A Self-Guided Review: Nanobody Swaps Against a PIN Domain-Containing Protein

The target is a PIN domain-containing protein from Euryarchaeota archaeon.

Target sequence: MPTKAVLDSNVFLFGFERPRSNSHRILEKLAAGELRGVVTDRIVREVIGYLRKYYGKDLAVQFRGYILSTCDLILEADLDVRSDLVFLVGEKDAGALAAARALGLARLVSTDRDFARAPERRTPREFLVELREKPAPSDE

Starting nanobody, numbered sequentially along the chain: DVQLVESGGGLVQPGGSLRLSCAASESISDFAVMAWYRQGPGEQRELVAVINSIIPDLYADSVKGRFTISRDNAKNMVYLLMSNLRPEDTAVYYCNRNKGEPWGQGTQVTVSS

Every structure and binding effect described here comes from computation; none was measured in a laboratory.

1. The starting design is the first running best. Residue 53 lies in the binder's CDR2 loop. Is predicted binding to the target diminished in the S53H mutant?

Result: No; it is greatly enhanced in the predictions, and H53 is carried forward. In the start, the binder's S53 makes only light contact with the target's P19 and H24. H53 packs against both, and the neighbouring CDR1 residue A32 also gains packing on the target's F16. A likely reason is size: histidine offers a larger, aromatic surface where serine has little to give.

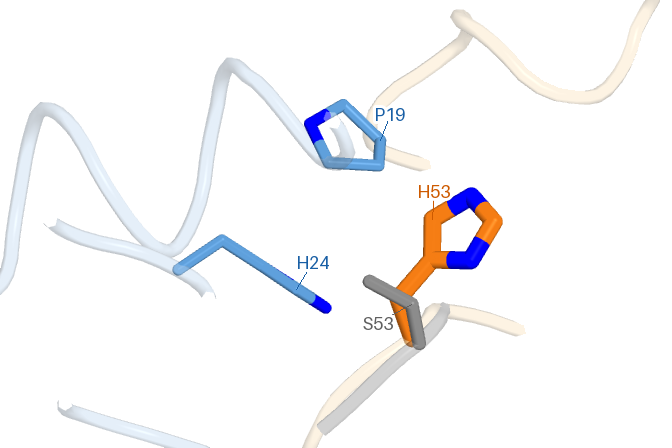
S53H is shown in close-up with target residues P19 and H24, the old side chain in gray, the new one in orange and the target in blue. Here and below, any dashes link polar atoms that lie close in one sampled model; the discussion ignores those that don't recur across predictions.

2. Residue 33 sits in CDR1, facing the target's helical residues F16 and Y55. Does V33I cost us anything in predicted binding to the target?

Result: No, the mutant gains predicted binding, and I33 joins the running best. The contacts themselves don't account for this: V33 packs on F16 and Y55, and so does I33. Isoleucine is slightly larger and just as greasy, so it may cover these two aromatic residues a little more fully, but that is only an inference.

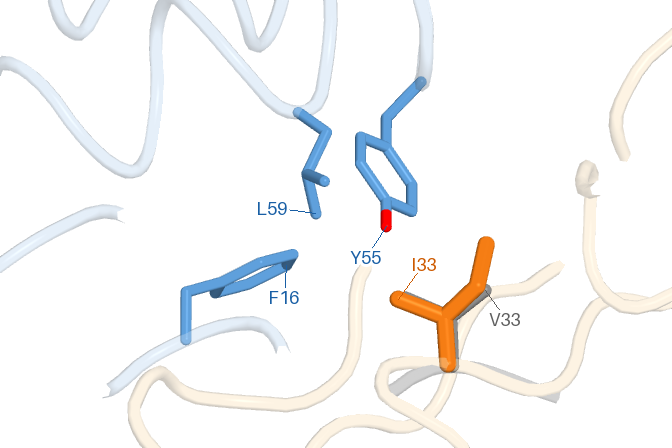
V33I is shown in close-up with target residues F16, Y55 and L59.

3. Residue 55 is in CDR2, set against the target's helical residues Q62, F63 and Y66. What's the predicted verdict on I55L?

Result: Favourable: predicted binding improves, and L55 is carried forward. Again the listed contacts are the same before and after, with both side chains packing on Q62, F63 and Y66. Isoleucine and leucine are equally greasy and contain the same atoms, differing only in where they branch. The shape of leucine may suit this patch better, though the contacts don't show how.

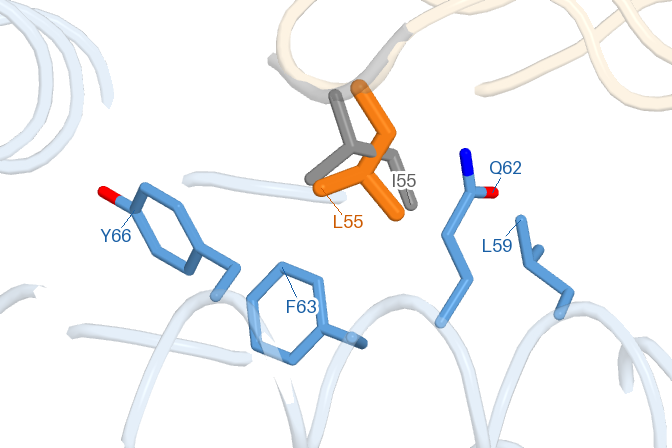
I55L is shown in close-up with target residues L59, Q62, F63 and Y66.

4. A32 is a small CDR1 residue that, in the running best, packs on the target's F16, E17 and Y55. Does A32G leave predicted binding intact?

Result: No, it impairs predicted binding, so A32 stays. Glycine has no side chain to pack with, and G32 keeps only a backbone-to-backbone hydrogen bond with E17. The surroundings shift too. The binder's D30 trades its salt bridge with the target's R20 for one with R18, P56 loses its backbone hydrogen bond to Q62, and N98 no longer packs on Y55. The lost methyl group probably matters, but its share can't be separated from these wider changes.

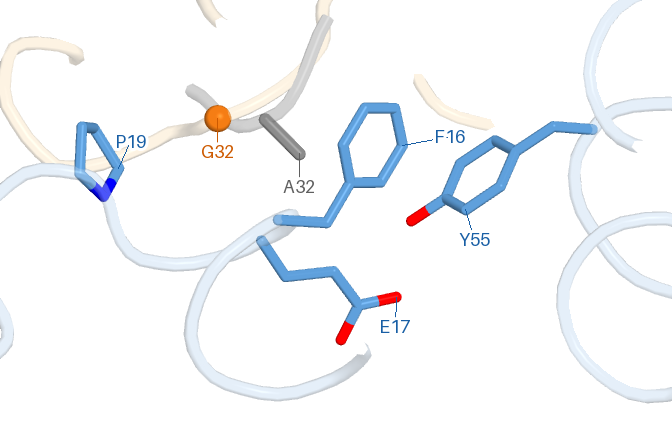
A32G is shown in close-up with target residues F16, E17, P19 and Y55.

5. N52, in CDR2, packs on the target's F16. Is predicted binding to the target diminished in the N52T mutant?

Result: No, it is essentially undiminished, but nor is it improved, so N52 stays in the running best. T52 packs on F16 just as N52 does. Both are modest, uncharged polar side chains, which may be why the model hardly distinguishes them here.

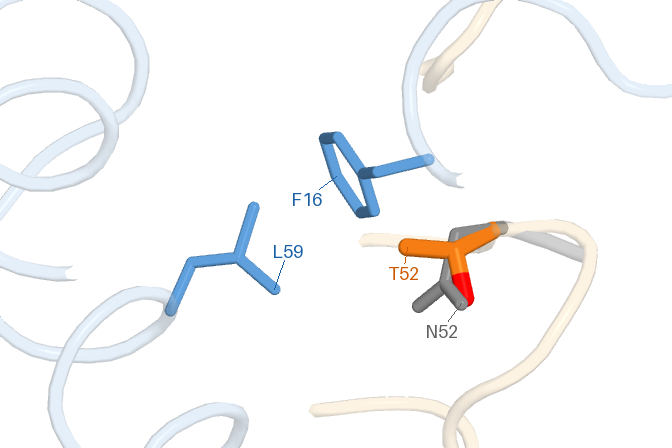
N52T is shown in close-up with target residues F16 and L59.

6. I54, also in CDR2, packs on the target's helical residues H24, L27, E28 and Y66. Does I54L cost us anything in predicted binding to the target?

Result: No real cost; predicted binding holds at about the same level, and I54 is retained. L54 keeps its packing on L27 and Y66, gives up H24 and E28, and picks up F63. The swap exchanges one greasy side chain for another of equal size, and the contacts gained and lost may roughly balance.

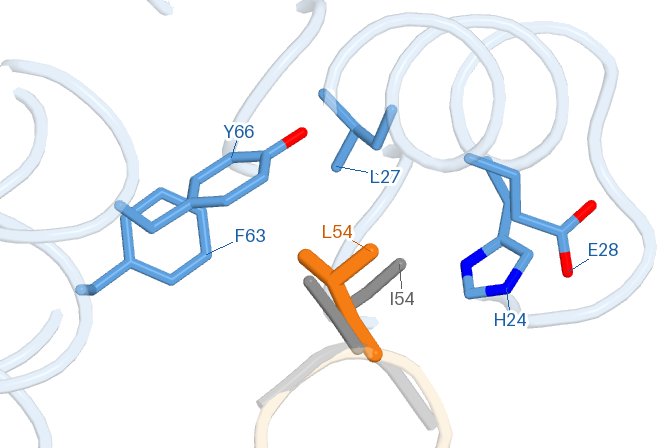
I54L is shown in close-up with target residues H24, L27, E28, F63 and Y66.

7. G100 lies in CDR3 and has no steady contact with the target, but it is next to K99, which does. What's the predicted verdict on G100N?

Result: Unfavourable, with weaker predicted binding, so G100 stays. N100 only grazes the target's K53 and Y54. Meanwhile K99 loses its salt bridge with E17, its hydrogen bond to Y50 and its packing on Y54. Giving a side chain to a position that had none may disturb the neighbouring lysine, whose lost contacts plausibly outweigh the little that asparagine adds.

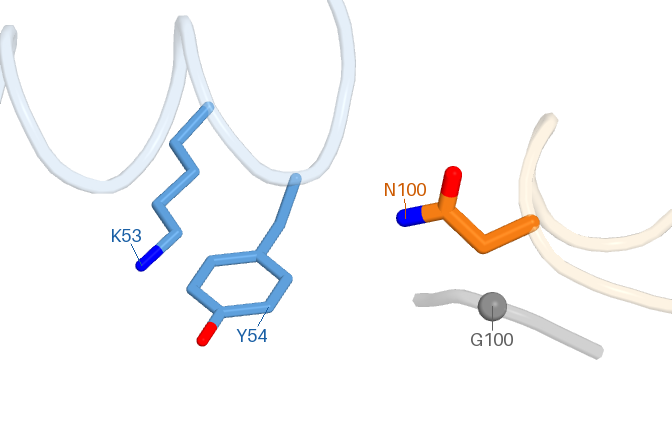
G100N is shown in close-up with target residues K53 and Y54.

8. H53, in CDR2, packs on the target's P19 and H24. The next swap restores the starting residue at this position while keeping I33 and L55. Does H53S leave predicted binding intact?

Result: No, it impairs predicted binding, and H53 stays. S53 still packs on P19 but loses H24, as might be expected of a much smaller side chain. In CDR3, K99 also loses its hydrogen bond to Y50 and its packing on Y54 and Y55. The preference for histidine over serine therefore holds in this later background too.

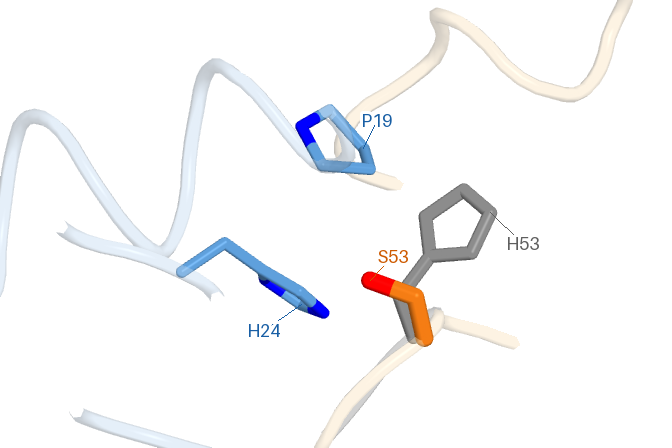
H53S is shown in close-up with target residues P19 and H24.

9. I28 is in CDR1 and has no steady contact with the target. Is predicted binding to the target diminished in the I28L mutant?

Result: Yes, severely diminished in the predictions, so I28 stays. L28 doesn't touch the target steadily either, so any effect must be indirect. Elsewhere, A32 and N98 lose their packing on Y55, and K99 loses its packing on Y54, while N98 gains a hydrogen bond to the backbone of Y54. Residue 28 may help to support the binding loops, but the contacts don't explain why so mild a swap should have so large an effect.

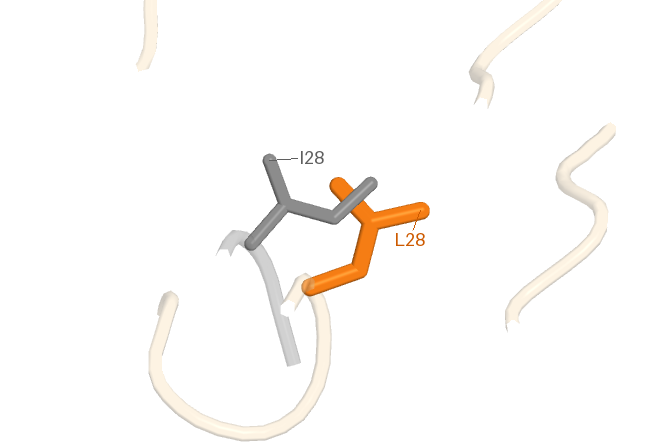
I28L is shown in close-up, with no target residue close enough to be drawn.

10. L58, at the far end of the CDR2 contact patch, packs on the target's helical residues D58 and L59. Does L58F cost us anything in predicted binding to the target?

Result: Yes, some predicted binding is lost, and L58 stays. F58 keeps its packing on D58 but not on L59, although the binder's L55 now packs on L59 instead. Phenylalanine is greasy too, so its larger, rigid ring may simply fit this spot less well.

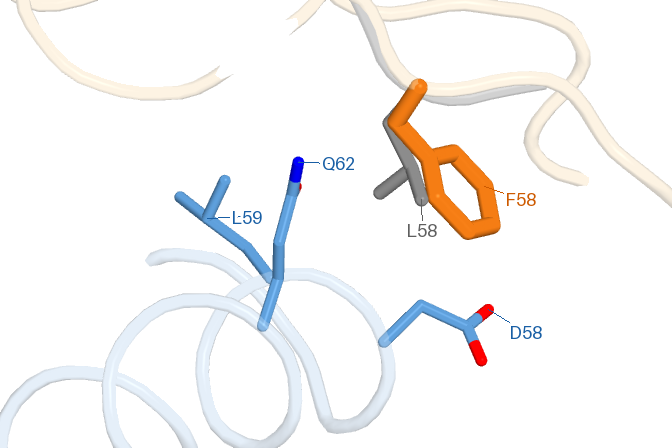
L58F is shown in close-up with target residues D58, L59 and Q62.

11. I33, in CDR1, packs on the target's F16 and Y55. This swap returns the position to its starting residue, with H53 and L55 in place. What's the predicted verdict on I33V?

Result: Neutral. Predicted binding is about unchanged, and I33 remains in the running best. V33 makes the same listed contacts with F16 and Y55. Since the forward swap looked helpful earlier and the reversal now costs nothing clear, any advantage of isoleucine over valine is uncertain and may depend on the rest of the design.

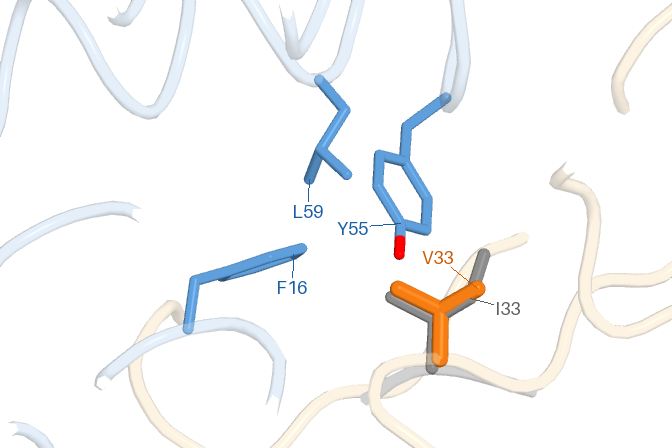
I33V is shown in close-up with target residues F16, Y55 and L59.

12. L58, in CDR2, packs on the target's D58 and L59. Does L58N leave predicted binding intact?

Result: No, it impairs predicted binding severely, so L58 stays. N58 gains a hydrogen bond to the target's Q62 but loses the packing on both D58 and L59. In CDR3, N98 stops packing on Y55 and K99 stops packing on Y54. The likely lesson is that a new polar contact doesn't make up for lost greasy surface here.

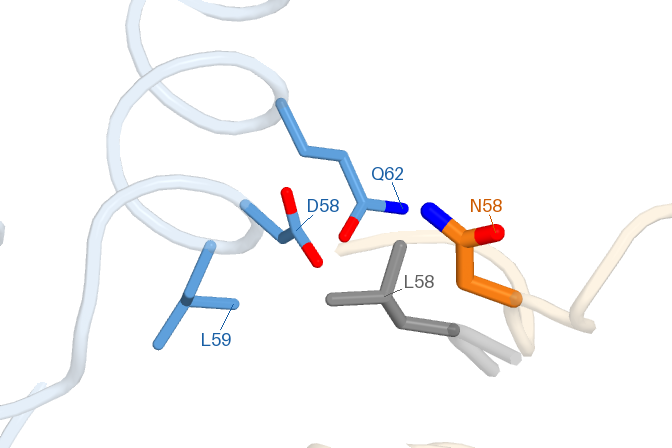
L58N is shown in close-up with target residues D58, L59 and Q62.

13. L55, in CDR2, packs on the target's Q62, F63 and Y66. Is predicted binding to the target diminished in the L55E mutant?

Result: Yes, heavily diminished in the predictions, and L55 stays. The model doesn't settle on a trustworthy placement for this mutant, so its contacts can't be compared. A reasonable inference is that a negatively charged side chain is a poor substitute for a greasy one beside F63 and Y66.

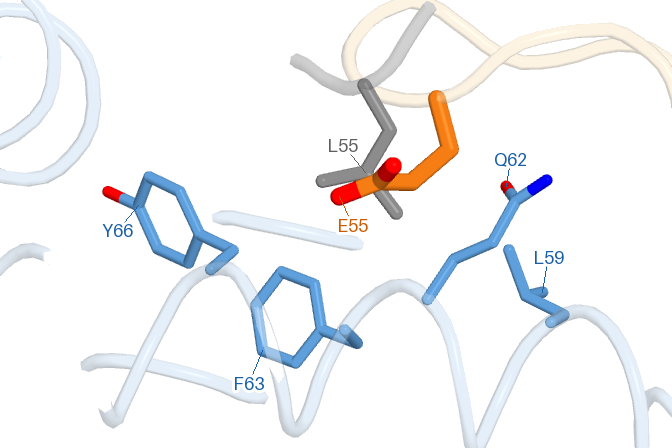
L55E is shown in close-up with target residues L59, Q62, F63 and Y66.

14. L58, in CDR2, packs on the target's D58 and L59. Does L58T cost us anything in predicted binding to the target?

Result: Yes, a great deal of predicted binding is lost, so L58 stays. Here too the modelled placement is too uncertain for its contacts to be read. Threonine is smaller and more polar than leucine, so it probably offers less greasy surface to pack against L59.

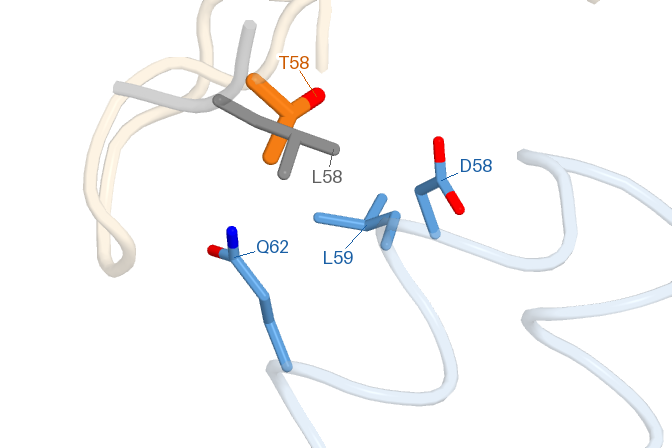
L58T is shown in close-up with target residues D58, L59 and Q62.

15. H53, in CDR2, packs on the target's P19 and H24. What's the predicted verdict on H53T?

Result: Unfavourable, with much weaker predicted binding, and H53 stays. T53 keeps P19 but loses H24, which fits its smaller size. Further away, A32 and N98 lose their packing on Y55, and K99 loses its hydrogen bond to Y50, so the damage can't be pinned on residue 53's own contacts alone.

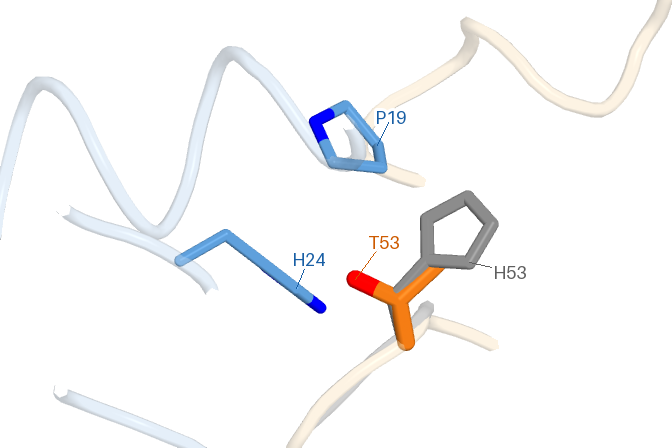
H53T is shown in close-up with target residues P19 and H24.

The overall best is therefore the starting nanobody carrying S53H, V33I and I55L, with predicted binding far stronger than the start's.

Final design: DVQLVESGGGLVQPGGSLRLSCAASESISDFAIMAWYRQGPGEQRELVAVINHILPDLYADSVKGRFTISRDNAKNMVYLLMSNLRPEDTAVYYCNRNKGEPWGQGTQVTVSS

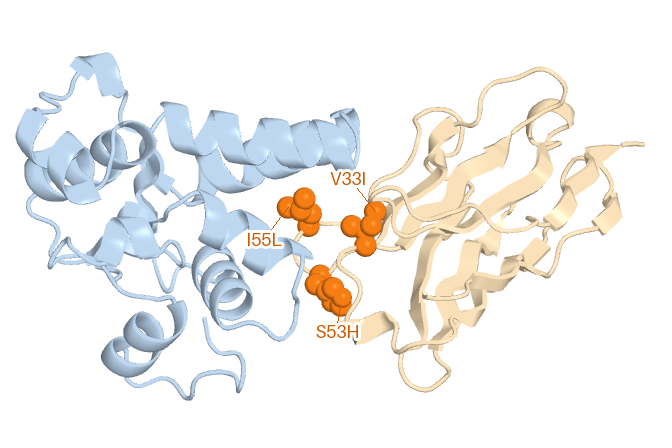
The whole final complex is shown with the target in pale blue, the binder in pale orange and the side chains that differ from the start as orange spheres.

What does this target want from a binder? The predictions favor a greasy CDR2 surface against its helices. Position 55 does best with leucine beside Q62, F63 and Y66, and a negative charge there is to be avoided. Position 58 also wants leucine: phenylalanine is predicted to be worse, and the polar asparagine and threonine much worse. Position 54 accepts isoleucine or leucine about equally.

At position 53, beside P19 and H24, histidine is favored over the smaller serine and threonine. In CDR1, position 32 needs at least alanine's small side chain rather than glycine, while position 33 suits isoleucine or valine, with no secure choice between them. Position 52 tolerates asparagine or threonine against F16.

Charge has its place at the edges, where D30 pairs with R20 and K99 with E17, though neither residue was itself swapped. It seems wise to leave K99's neighbour G100 alone, and I28 as well, even though neither steadily touches the target: swaps at both are predicted to weaken binding, and the reason at I28 remains unclear.